Antibody Fv variants against an ArsR family transcriptional regulator

The target is an ArsR family transcriptional regulator from Opitutae, possibly a single domain of it.

Target sequence: MELIPIYECLCDPTRLRLLNVLAQGPLCVCHFQEILAEPQVKISKHLAYLRARGLVEVERQGNWMVYGLPAKPARELKANLACLQDCAQEDPVFKRDLARLKRLAPKFAETSPCGCS

Starting Fv, numbered sequentially along each chain: VH: EVQLVQSGAEVKKPGSSVKVSCKASGGSISDSPISWVRQAPGQGLEWMGVIDPEKDIQNYAQKFQGRVTITADESTSTAYMELSSLRSEDTAVYYCARQGHITRILDSWGQGTLVTVSS VL: NFMLTQPHSVSESPGKTVTISCTRSSGDFYWFYVQWYQQRPGSAPTTVIYELYKRPSGVPDRFSGSIDSSSNSASLTISGLKTEDEADYYCQSHEVLGYVNVFGGGTKLTVL

The predicted pose of the binder on its target:
């Protein structure tokens, strides 16, 4: 995997937020919508951009799509994700995203699956 | 619907090897990762390792590293788990199961293969 | 590496509700998916909950999953207990990378 395509993926605030949250574990599109407080169309567009370039993968579960990091990411991607996680420890936007994920997890466990139906 | 059918029960001597097969029908063995899980009598489930033939990924639990080899033959739609240097504590039922590559869900479990290791 | 800890056994009467816990030693559960498997004697395991709270087709809605972040535990709750629910139950979770899986030690549910 070449460095320029990786940096092109990382040169967007929304894509950095998506990758930061995905470093914790896999999620559906509606989970990202609630965590990032961004429109679903915008999130889906960025996830598609990342998927096309091999930075995320998707698995279909019934009527919805589960997104995750590749199980064995390229060395360059792994290094950049580690850098992001280290740099983002003090960033208030990334901290807010992770705090929202933590707070919303019980709701995700109790509600109907988010879906496109 | 994919079904996994495993080879029959085996009785082995300590120090030998066993190779258990797991054949997919109603789909291809390469459609998803395949995990191997064992269960000793009266004990819980223990993950052994996984193969994803499409992505050329094999990963083994540390406990089995060096003794287990997991392979797949796409032409026969069959995965294999080989365990060497068998001991009596390797007596167990060995299962294969399809695994989600993101969700890690284990579904379409095979029926299990009893391997008995005795002198 | 992490461990998943379950109680060895639980019991409850028909019609009542039981909860089986699964505690993760490191890493928060809501960052990682949790599956629950049911195993009856002599049979392969079957999925009753996946991705924390989802039920496969054919699993009754009296089976539900949840997470408690304060104790870093996942729970399987079975309401309206029936005698056919008597089985062993395993939680399973994973790491972010490498396809690695971990099972809990299993819980024997007895319906008296």
């Amino acid at each position: 995997m070449e460095l320029i395509p990786i940096y092109e993926c990382l040169c967007d605030p929304t894509r950095l937020r998506l990758l930061n949250v995905l470093a914790q574990g896999p999620l559906c599109v509606c989970h990202f919508q609630e965590i990032l407080a961004e429109p679903q169309v915008k999130i889906s567009k960025h996830l598609a951009y990342l998927r096309a370039r091999g930075l995320v993968e998707v698995e279909r579960q019934g009527n919805w799509m589960v997104y995750g990091l590749p199980a064995k990411p390229a060395r360059e991607l792994k290094a950049n994700l580690a850098c992001l996680q280290d740099c983002a420890q003090e960033d208030p936007v990334f901290k807010r995203d992770l705090a929202r994920l933590k707070r919303l997890a019980p709701k995700f466990a109790e509600t109907s699956p988010c879906g496109c139906s | 619907e994919v079904q996994l059918v495993q080879s029959g029960a085996e009785v082995k001597k300590p120090g030998s090897s066993v190779k258990v097969s797991c054949k997919a029908s109603g789909g291809s063995i390469s459609d998803s990762p395949i995990s191997w899980v064992r269960q000793a009598p009266g004990q819980g489930l223990e993950w052994m390792g996984v193969i994803d033939p499409e992505k050329d990924i094999q990963n083994y639990a540390q406990k089995f590293q060096g003794r287990v080899t997991i392979t797949a033959d796409e032409s026969t739609s069959t995965a294999y788990m080989e365990l060497s240097s068998l001991r009596s504590e390797d007596t167990a039922v060995y299962y294969c199961a399809r695994q989600g590559h993101i969700t890690r869900i284990l579904d379409s479990w095979g029926q299990g293969t009893l391997v008995t290791v005795s002198s | 590496n992490f461990m998943l800890t379950q109680p060895h056994s639980v019991s409850e009467s028909p019609g009542k509700t039981v909860t089986i816990s699964c505690t993760r030693s490191s890493g928060d559960f809501y960052w990682f998916y949790v599956q629950w498997y049911q195993q009856r004697p002599g049979s392969a395991p079957t999925t009753v909950i996946y991705e924390l709270y989802k039920r496969p087709s054919g699993v009754p809605d009296r089976f539900s999953g949840s997470i408690d972040s304060s104790s870093n535990s996942a729970s399987l709750t079975i309401s309206g207990l029936k005698t056919e629910d008597e089985a062993d139950y395993y939680c399973q979770s994973h790491e972010v990378l490498g396809y690695v899986n971990v099972f809990g030690g299993g819980t024997k549910l007895t319906v008296l």

All structures and effects on binding described here are computed, not measured.

1. Changing heavy isoleucine 102 to valine is expected to enhance affinity over the starting design. In CDR-H3, valine keeps the backbone hydrogen bond to target Glu59 and the packing against target Pro26 and Glu57 through Glu59, while giving up Tyr67 and Gly68. Light Tyr50 now meets target Gln61, so the shorter side chain may let the Fv settle better against this strand. This variant becomes the parent, the design on which the next is built and judged.

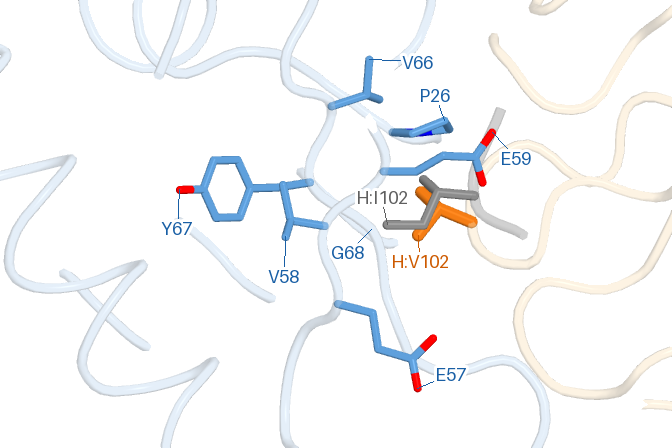
Heavy isoleucine 102 (gray) to valine (orange), with target residues in blue, including Pro26, Glu57, Val58 and Glu59. Each close-up shows one of several predicted models, with close polar atoms joined by dashes; the text goes by what most predictions agree on, which may be fewer bonds.

2. Heavy glycine 100 to histidine is predicted to be strongly deleterious. The CDR-H3 glycine only grazes target Glu59, and the histidine variant cannot be placed reliably on the target. The loop may need glycine's small size or backbone freedom, though there are no new contacts to confirm this.

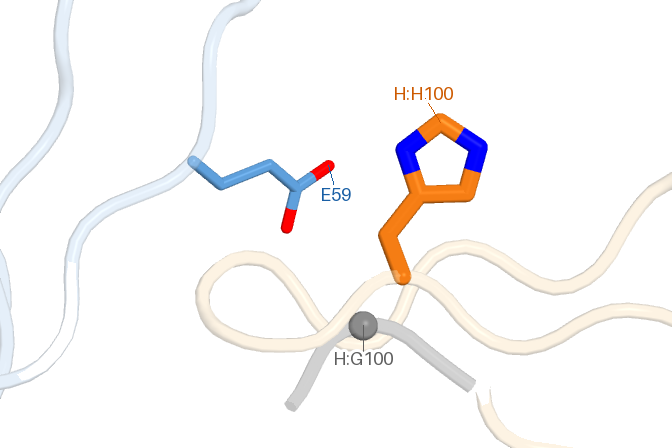
Heavy glycine 100 to histidine, beside target Glu59.

3. For light glycine 98 to glutamate, the predicted effect is positive. This CDR-L3 position trades a backbone hydrogen bond with target Ala71 for a salt bridge to target Lys78, and that charge pairing plausibly drives the gain. Heavy Gln58 and Asn59 also gain hydrogen bonds to target Lys72, and light Trp31 to target Gln24, although heavy His101 and light Tyr33 lose contacts. The change is carried forward.

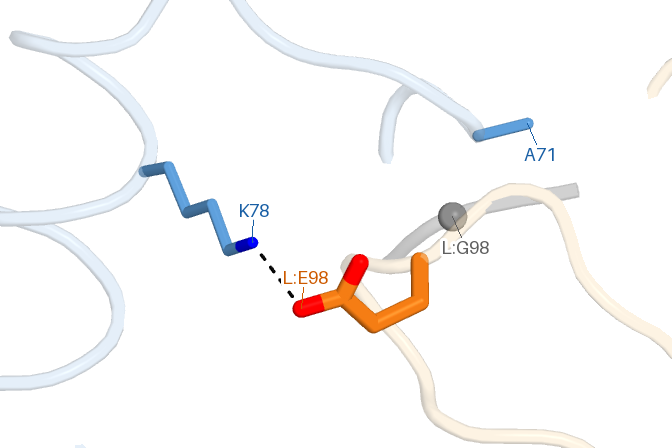
Light glycine 98 to glutamate, with target Ala71 and Lys78.

4. Light glutamate 51 to arginine is predicted to be neutral. Both side chains reach from CDR-L2 to rest against target Pro26. Arginine adds a hydrogen bond to that proline's backbone, but heavy Gln58 loses its bond to target Lys72, and the two effects may cancel. The parent keeps glutamate.

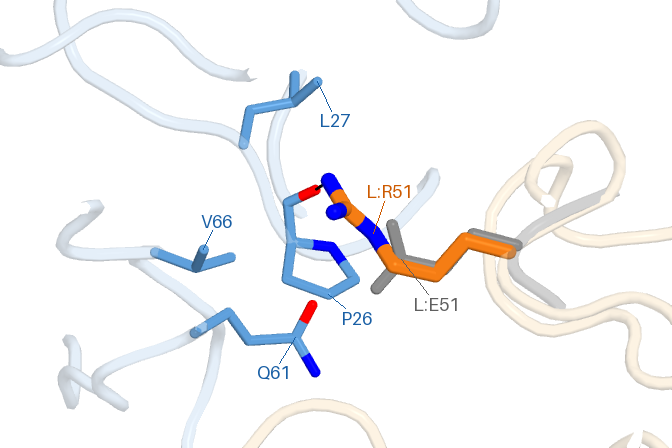
Light glutamate 51 to arginine, near target Pro26, Leu27, Gln61 and Val66.

5. Changing heavy threonine 103 to histidine is expected to reduce affinity sharply. Threonine lies against target Pro26 and ties CDR-H3 to target Glu59 through a backbone hydrogen bond. Histidine keeps the proline contact but bonds to target Gln61 instead. Heavy Asn59 also loses its bond to target Lys72, and light Glu51 its contact with target Pro26, suggesting that the ring disturbs the wider fit.

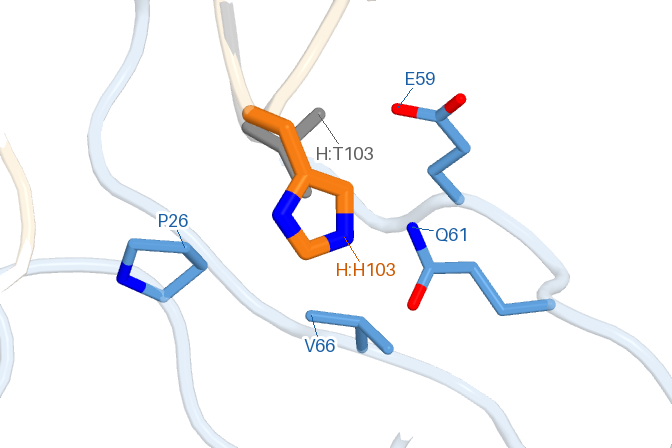
Heavy threonine 103 to histidine, among target Pro26, Glu59, Gln61 and Val66.

6. Heavy glutamine 58 to isoleucine, together with heavy glycine 100 to alanine, has a strongly negative predicted effect. In CDR-H2, positions 58 and 59 both lose their hydrogen bonds to target Lys72. Alanine, like glycine, hardly reaches target Glu59, but heavy Thr103 loses its backbone bond to that residue. New packing by heavy His101 and Val102 apparently cannot compensate, and neither change can be blamed alone.

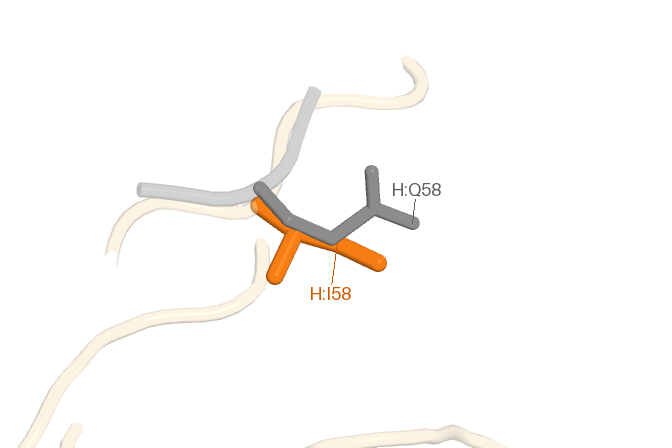
Heavy glutamine 58 to isoleucine, with no target residue near enough to draw.

7. The pair of heavy lysine 55 to arginine and light tyrosine 53 to phenylalanine is predicted to be beneficial. Arginine preserves the CDR-H2 salt bridge to target Glu57, and phenylalanine preserves CDR-L2 packing against target Ala105, Pro106 and Ala109. The gain may come from CDR-H3, where heavy His101 regains contacts with target Val58 and Glu59, and heavy Val102 reaches target Val66. Light Tyr99 loses contact with target Lys72. Both changes enter the parent.

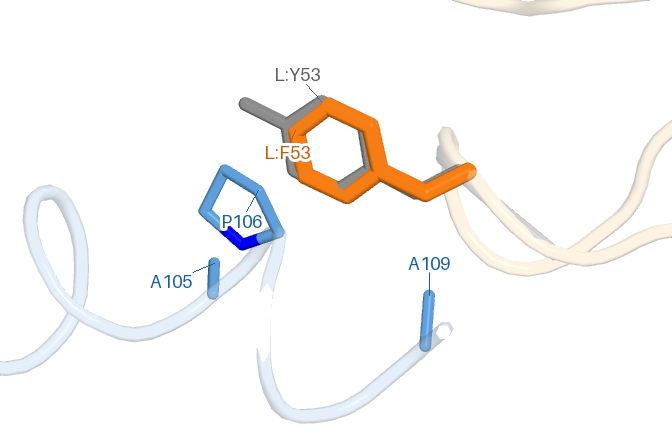
Light tyrosine 53 to phenylalanine, with target Ala105, Pro106 and Ala109.

8. Combining light phenylalanine 32 to isoleucine with light valine 96 to aspartate is expected to reduce affinity greatly. In CDR-L1, phenylalanine spans target Gln24, Gly25, Leu27, Leu101 and Ala105, whereas isoleucine covers Gly25, Pro26 and Leu101. Backbone hydrogen bonds to target Gln24 and Ala71 disappear. Aspartate barely reaches target Ala23 and gains no partner for its charge, so either change could be costly.

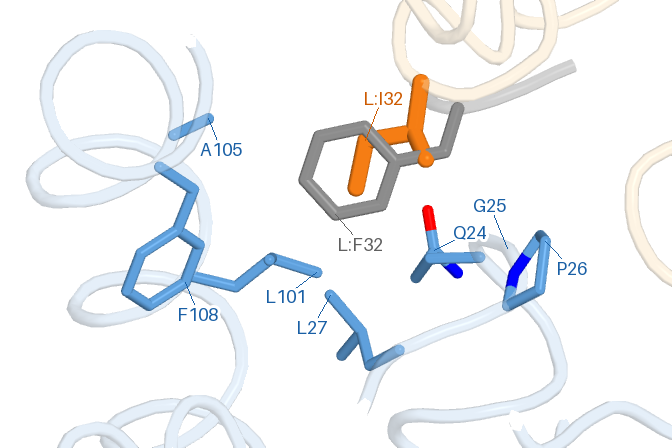
Light phenylalanine 32 to isoleucine, with target Gln24 through Leu27, Leu101, Ala105 and Phe108.

9. Heavy glycine 100 to lysine plus heavy valine 102 to lysine is predicted to be highly deleterious. In the parent, the valine fits against target Glu57 through Glu59 and Val66, while the variant yields no trustworthy binding geometry. Lysines might seem suited to those glutamates, but this part of CDR-H3 may lack room for them.

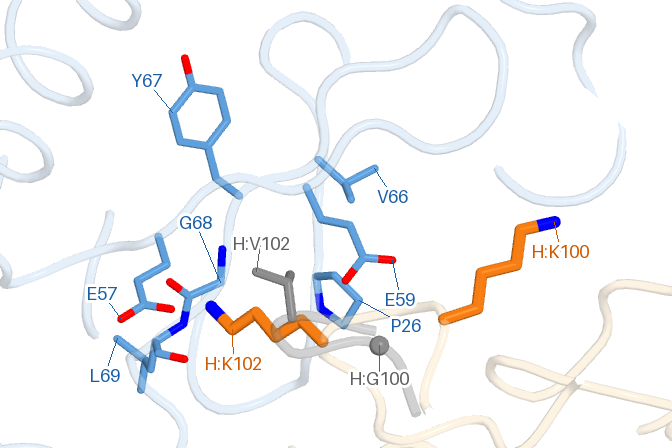
Heavy glycine 100 and valine 102 to lysine, overlaid on the parent's pose near target Glu57, Glu59 and Val66.

10. Returning light phenylalanine 53 to tyrosine leaves predicted affinity about the same. Either ring lies against target Ala105, Pro106 and Ala109, so the hydroxyl seems unimportant. This points to heavy Arg55 as the likelier source of the gain in variant 7. The parent retains phenylalanine.

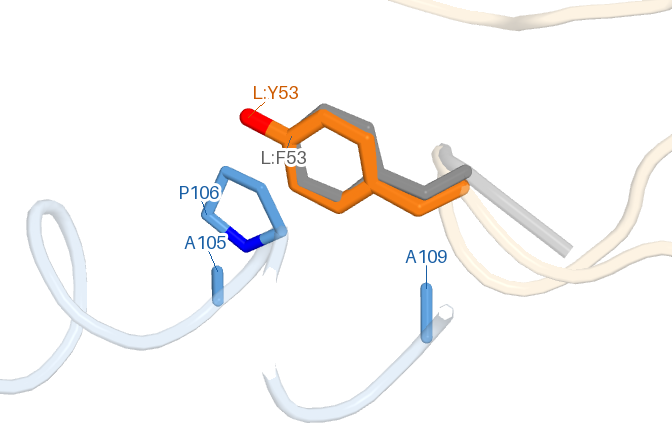
Light phenylalanine 53 to tyrosine, beside target Ala105, Pro106 and Ala109.

11. With light phenylalanine 29 to serine and light tryptophan 31 to tyrosine, the predicted effect is positive. Position 29 is marginal to the interface either way. Tryptophan contacts target Lys102 and Ala105, with a backbone bond to Gln24. Tyrosine bridges target Gln24, Gly25 and Leu27 to the helical Leu101, Ala105 and Phe108, and hydrogen bonds to the Pro26 backbone. The pose shifts: light Phe32 releases target Gln24 and Gly25, while light Tyr30 and heavy Val102 and Thr103 gain packing. Tyrosine's ring and hydroxyl appear to suit this mixed surface, but the two changes are not tested separately. Both are carried forward.

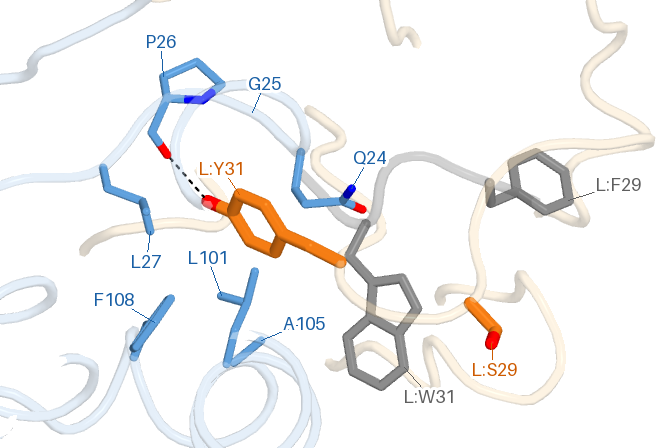
Light tryptophan 31 to tyrosine and phenylalanine 29 to serine, with target Gln24 through Leu27, Leu101, Ala105 and Phe108.

12. Heavy threonine 103 to phenylalanine is expected to reduce affinity severely. In the current parent, threonine hydrogen bonds to target Glu59 through both backbone and side chain, and touches target Val66. The variant has no dependable pose. Phenylalanine lacks the hydroxyl and is probably too bulky here.

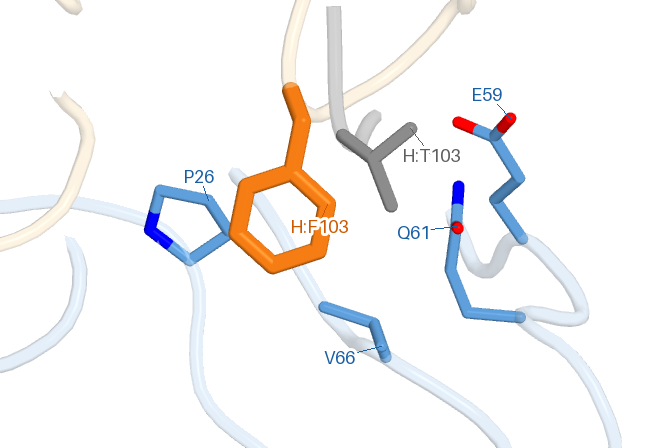
Heavy threonine 103 to phenylalanine, near target Pro26, Glu59, Gln61 and Val66.

13. For heavy threonine 103 to isoleucine with light leucine 97 to methionine, the predicted effect is strongly negative. Methionine retains leucine's contacts with target Leu69, Pro73 and Leu81. Isoleucine keeps the backbone bond to target Glu59 but cannot make the side-chain one, and packing against target Tyr67 and Phe108 is lost elsewhere. The missing threonine is a reasonable suspect given variants 5 and 12, although methionine may contribute.

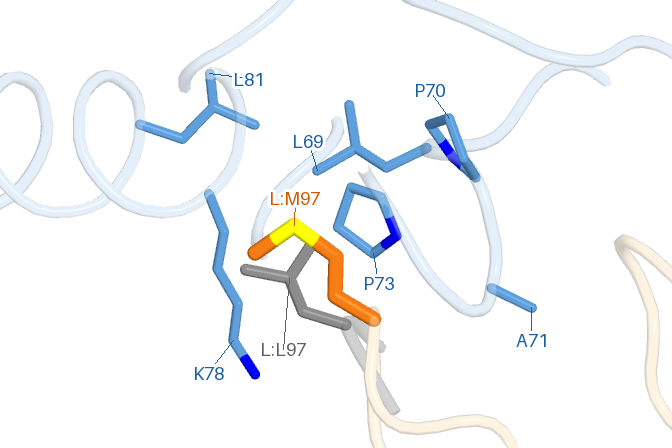
Light leucine 97 to methionine, with target residues including Leu69, Pro73 and Leu81.

14. Light leucine 52 to asparagine is predicted to be neutral. The CDR-L2 leucine touches target His31 and Phe108, while asparagine makes no lasting contact, and light Tyr31 also loses target Phe108. The contacts do not explain why these losses are tolerated, unless this patch contributes little. The parent is unchanged.

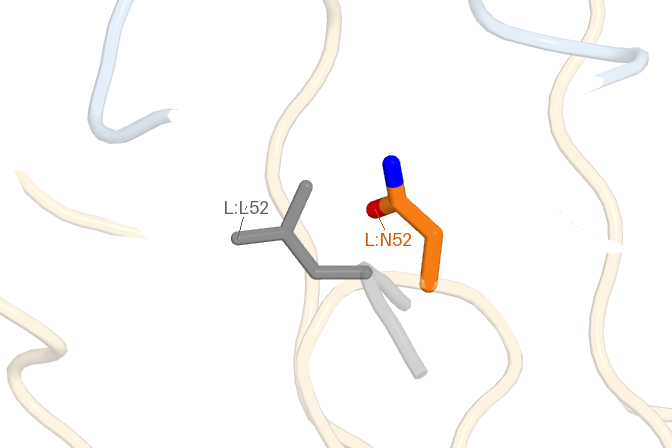
Light leucine 52 to asparagine, with the parent overlaid on the new pose and no target residue close enough to show.

15. Light tyrosine 31 to glycine, paired with light valine 96 to tyrosine, is predicted to be strongly deleterious. Where valine meets only target Ala23, the new tyrosine adds Gly25, Pro26 and Leu69, and bonds to the backbones of target Leu22 and Leu69. Glycine, however, gives up nearly everything light Tyr31 holds, and light Tyr30 and Ile67 lose contacts along the target helix. Those losses seem to outweigh the gains in CDR-L3.

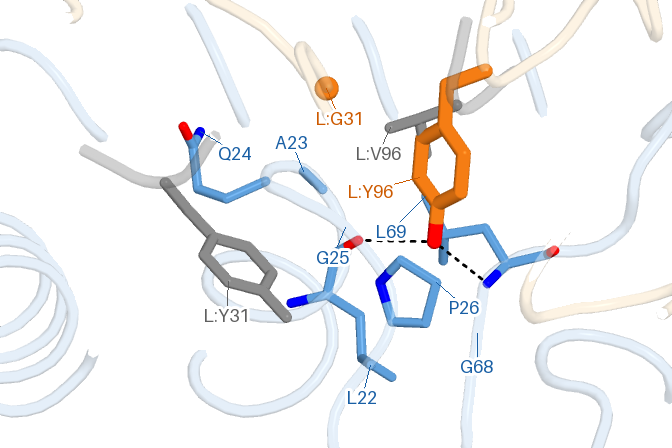
Light valine 96 to tyrosine and tyrosine 31 to glycine, with target Leu22 through Pro26, Gly68 and Leu69.

16. Changing light tyrosine 30 to valine and light tyrosine 31 to asparagine is expected to reduce affinity. The two rings reach target Leu98, Leu101, Lys102, Ala105 and Phe108 between them, but their replacements reach only target Gln24, the valine barely. Light Tyr33 picks up target Gln24 and Gly25, and light Phe53 target Ala105, which may soften the loss. The parent stands.

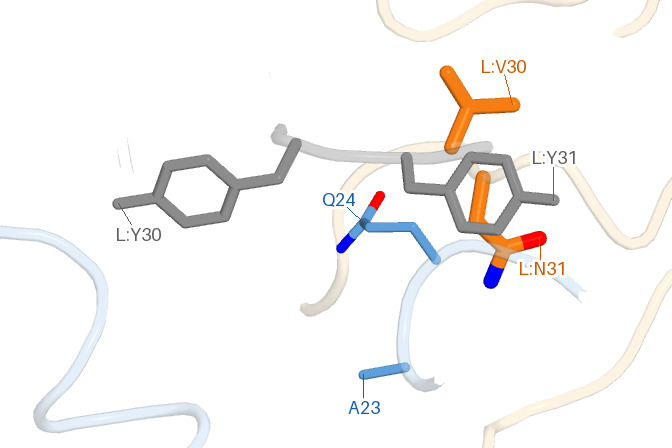
Light tyrosine 30 to valine and tyrosine 31 to asparagine, with the parent overlaid on the new pose near target Ala23 and Gln24.

The best design overall is variant 11, with a confidently modelled interface and much better predicted binding than the start. It carries heavy Arg55 and Val102, and light Ser29, Tyr31, Phe53 and Glu98.

Final sequence: VH: EVQLVQSGAEVKKPGSSVKVSCKASGGSISDSPISWVRQAPGQGLEWMGVIDPERDIQNYAQKFQGRVTITADESTSTAYMELSSLRSEDTAVYYCARQGHVTRILDSWGQGTLVTVSS VL: NFMLTQPHSVSESPGKTVTISCTRSSGDSYYFYVQWYQQRPGSAPTTVIYELFKRPSGVPDRFSGSIDSSSNSASLTISGLKTEDEADYYCQSHEVLEYVNVFGGGTKLTVL

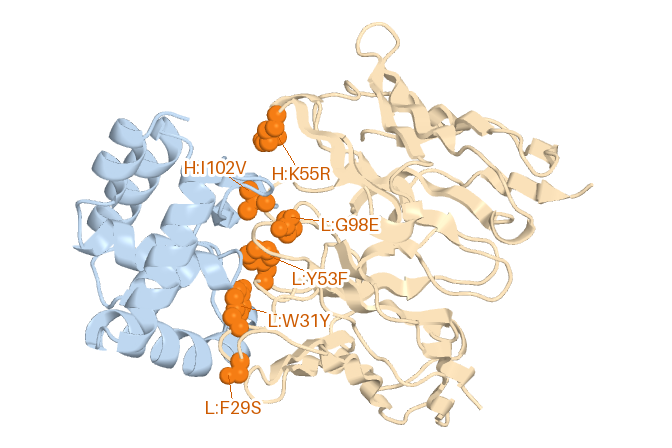
The whole final complex, with the target pale blue, the binder pale orange and side chains that differ from the start as orange spheres.

On the heavy chain, the predictions favor a compact CDR-H3 lying along the target strand from Glu57 to Glu59. That means glycine at heavy 100, a small branched valine at heavy 102, and threonine at heavy 103 to hydrogen bond with target Glu59. A positive residue at heavy 55, apparently best as arginine, pairs with target Glu57, while heavy Asn59 holds target Lys72.

On the light chain, they favor aromatic side chains at positions 30 to 32, with Tyr31 linking the target's Gln24 to Leu27 segment with its helix around Leu101. In CDR-L3, light Leu97 covers the hydrophobic patch of target Leu69, Pro73 and Leu81, and light Glu98 supplies a negative charge for target Lys78. Light positions 51 to 53 tolerate the substitutions tried.

The changes to avoid are larger side chains at heavy 100 or 103 and nonaromatic ones at light 30 to 32. Every variant containing one is predicted to bind less well, although the evidence for the light positions comes only from paired changes. A new hydrogen bond is not enough to raise predicted affinity when contacts with the target's strand or helix are lost along the way.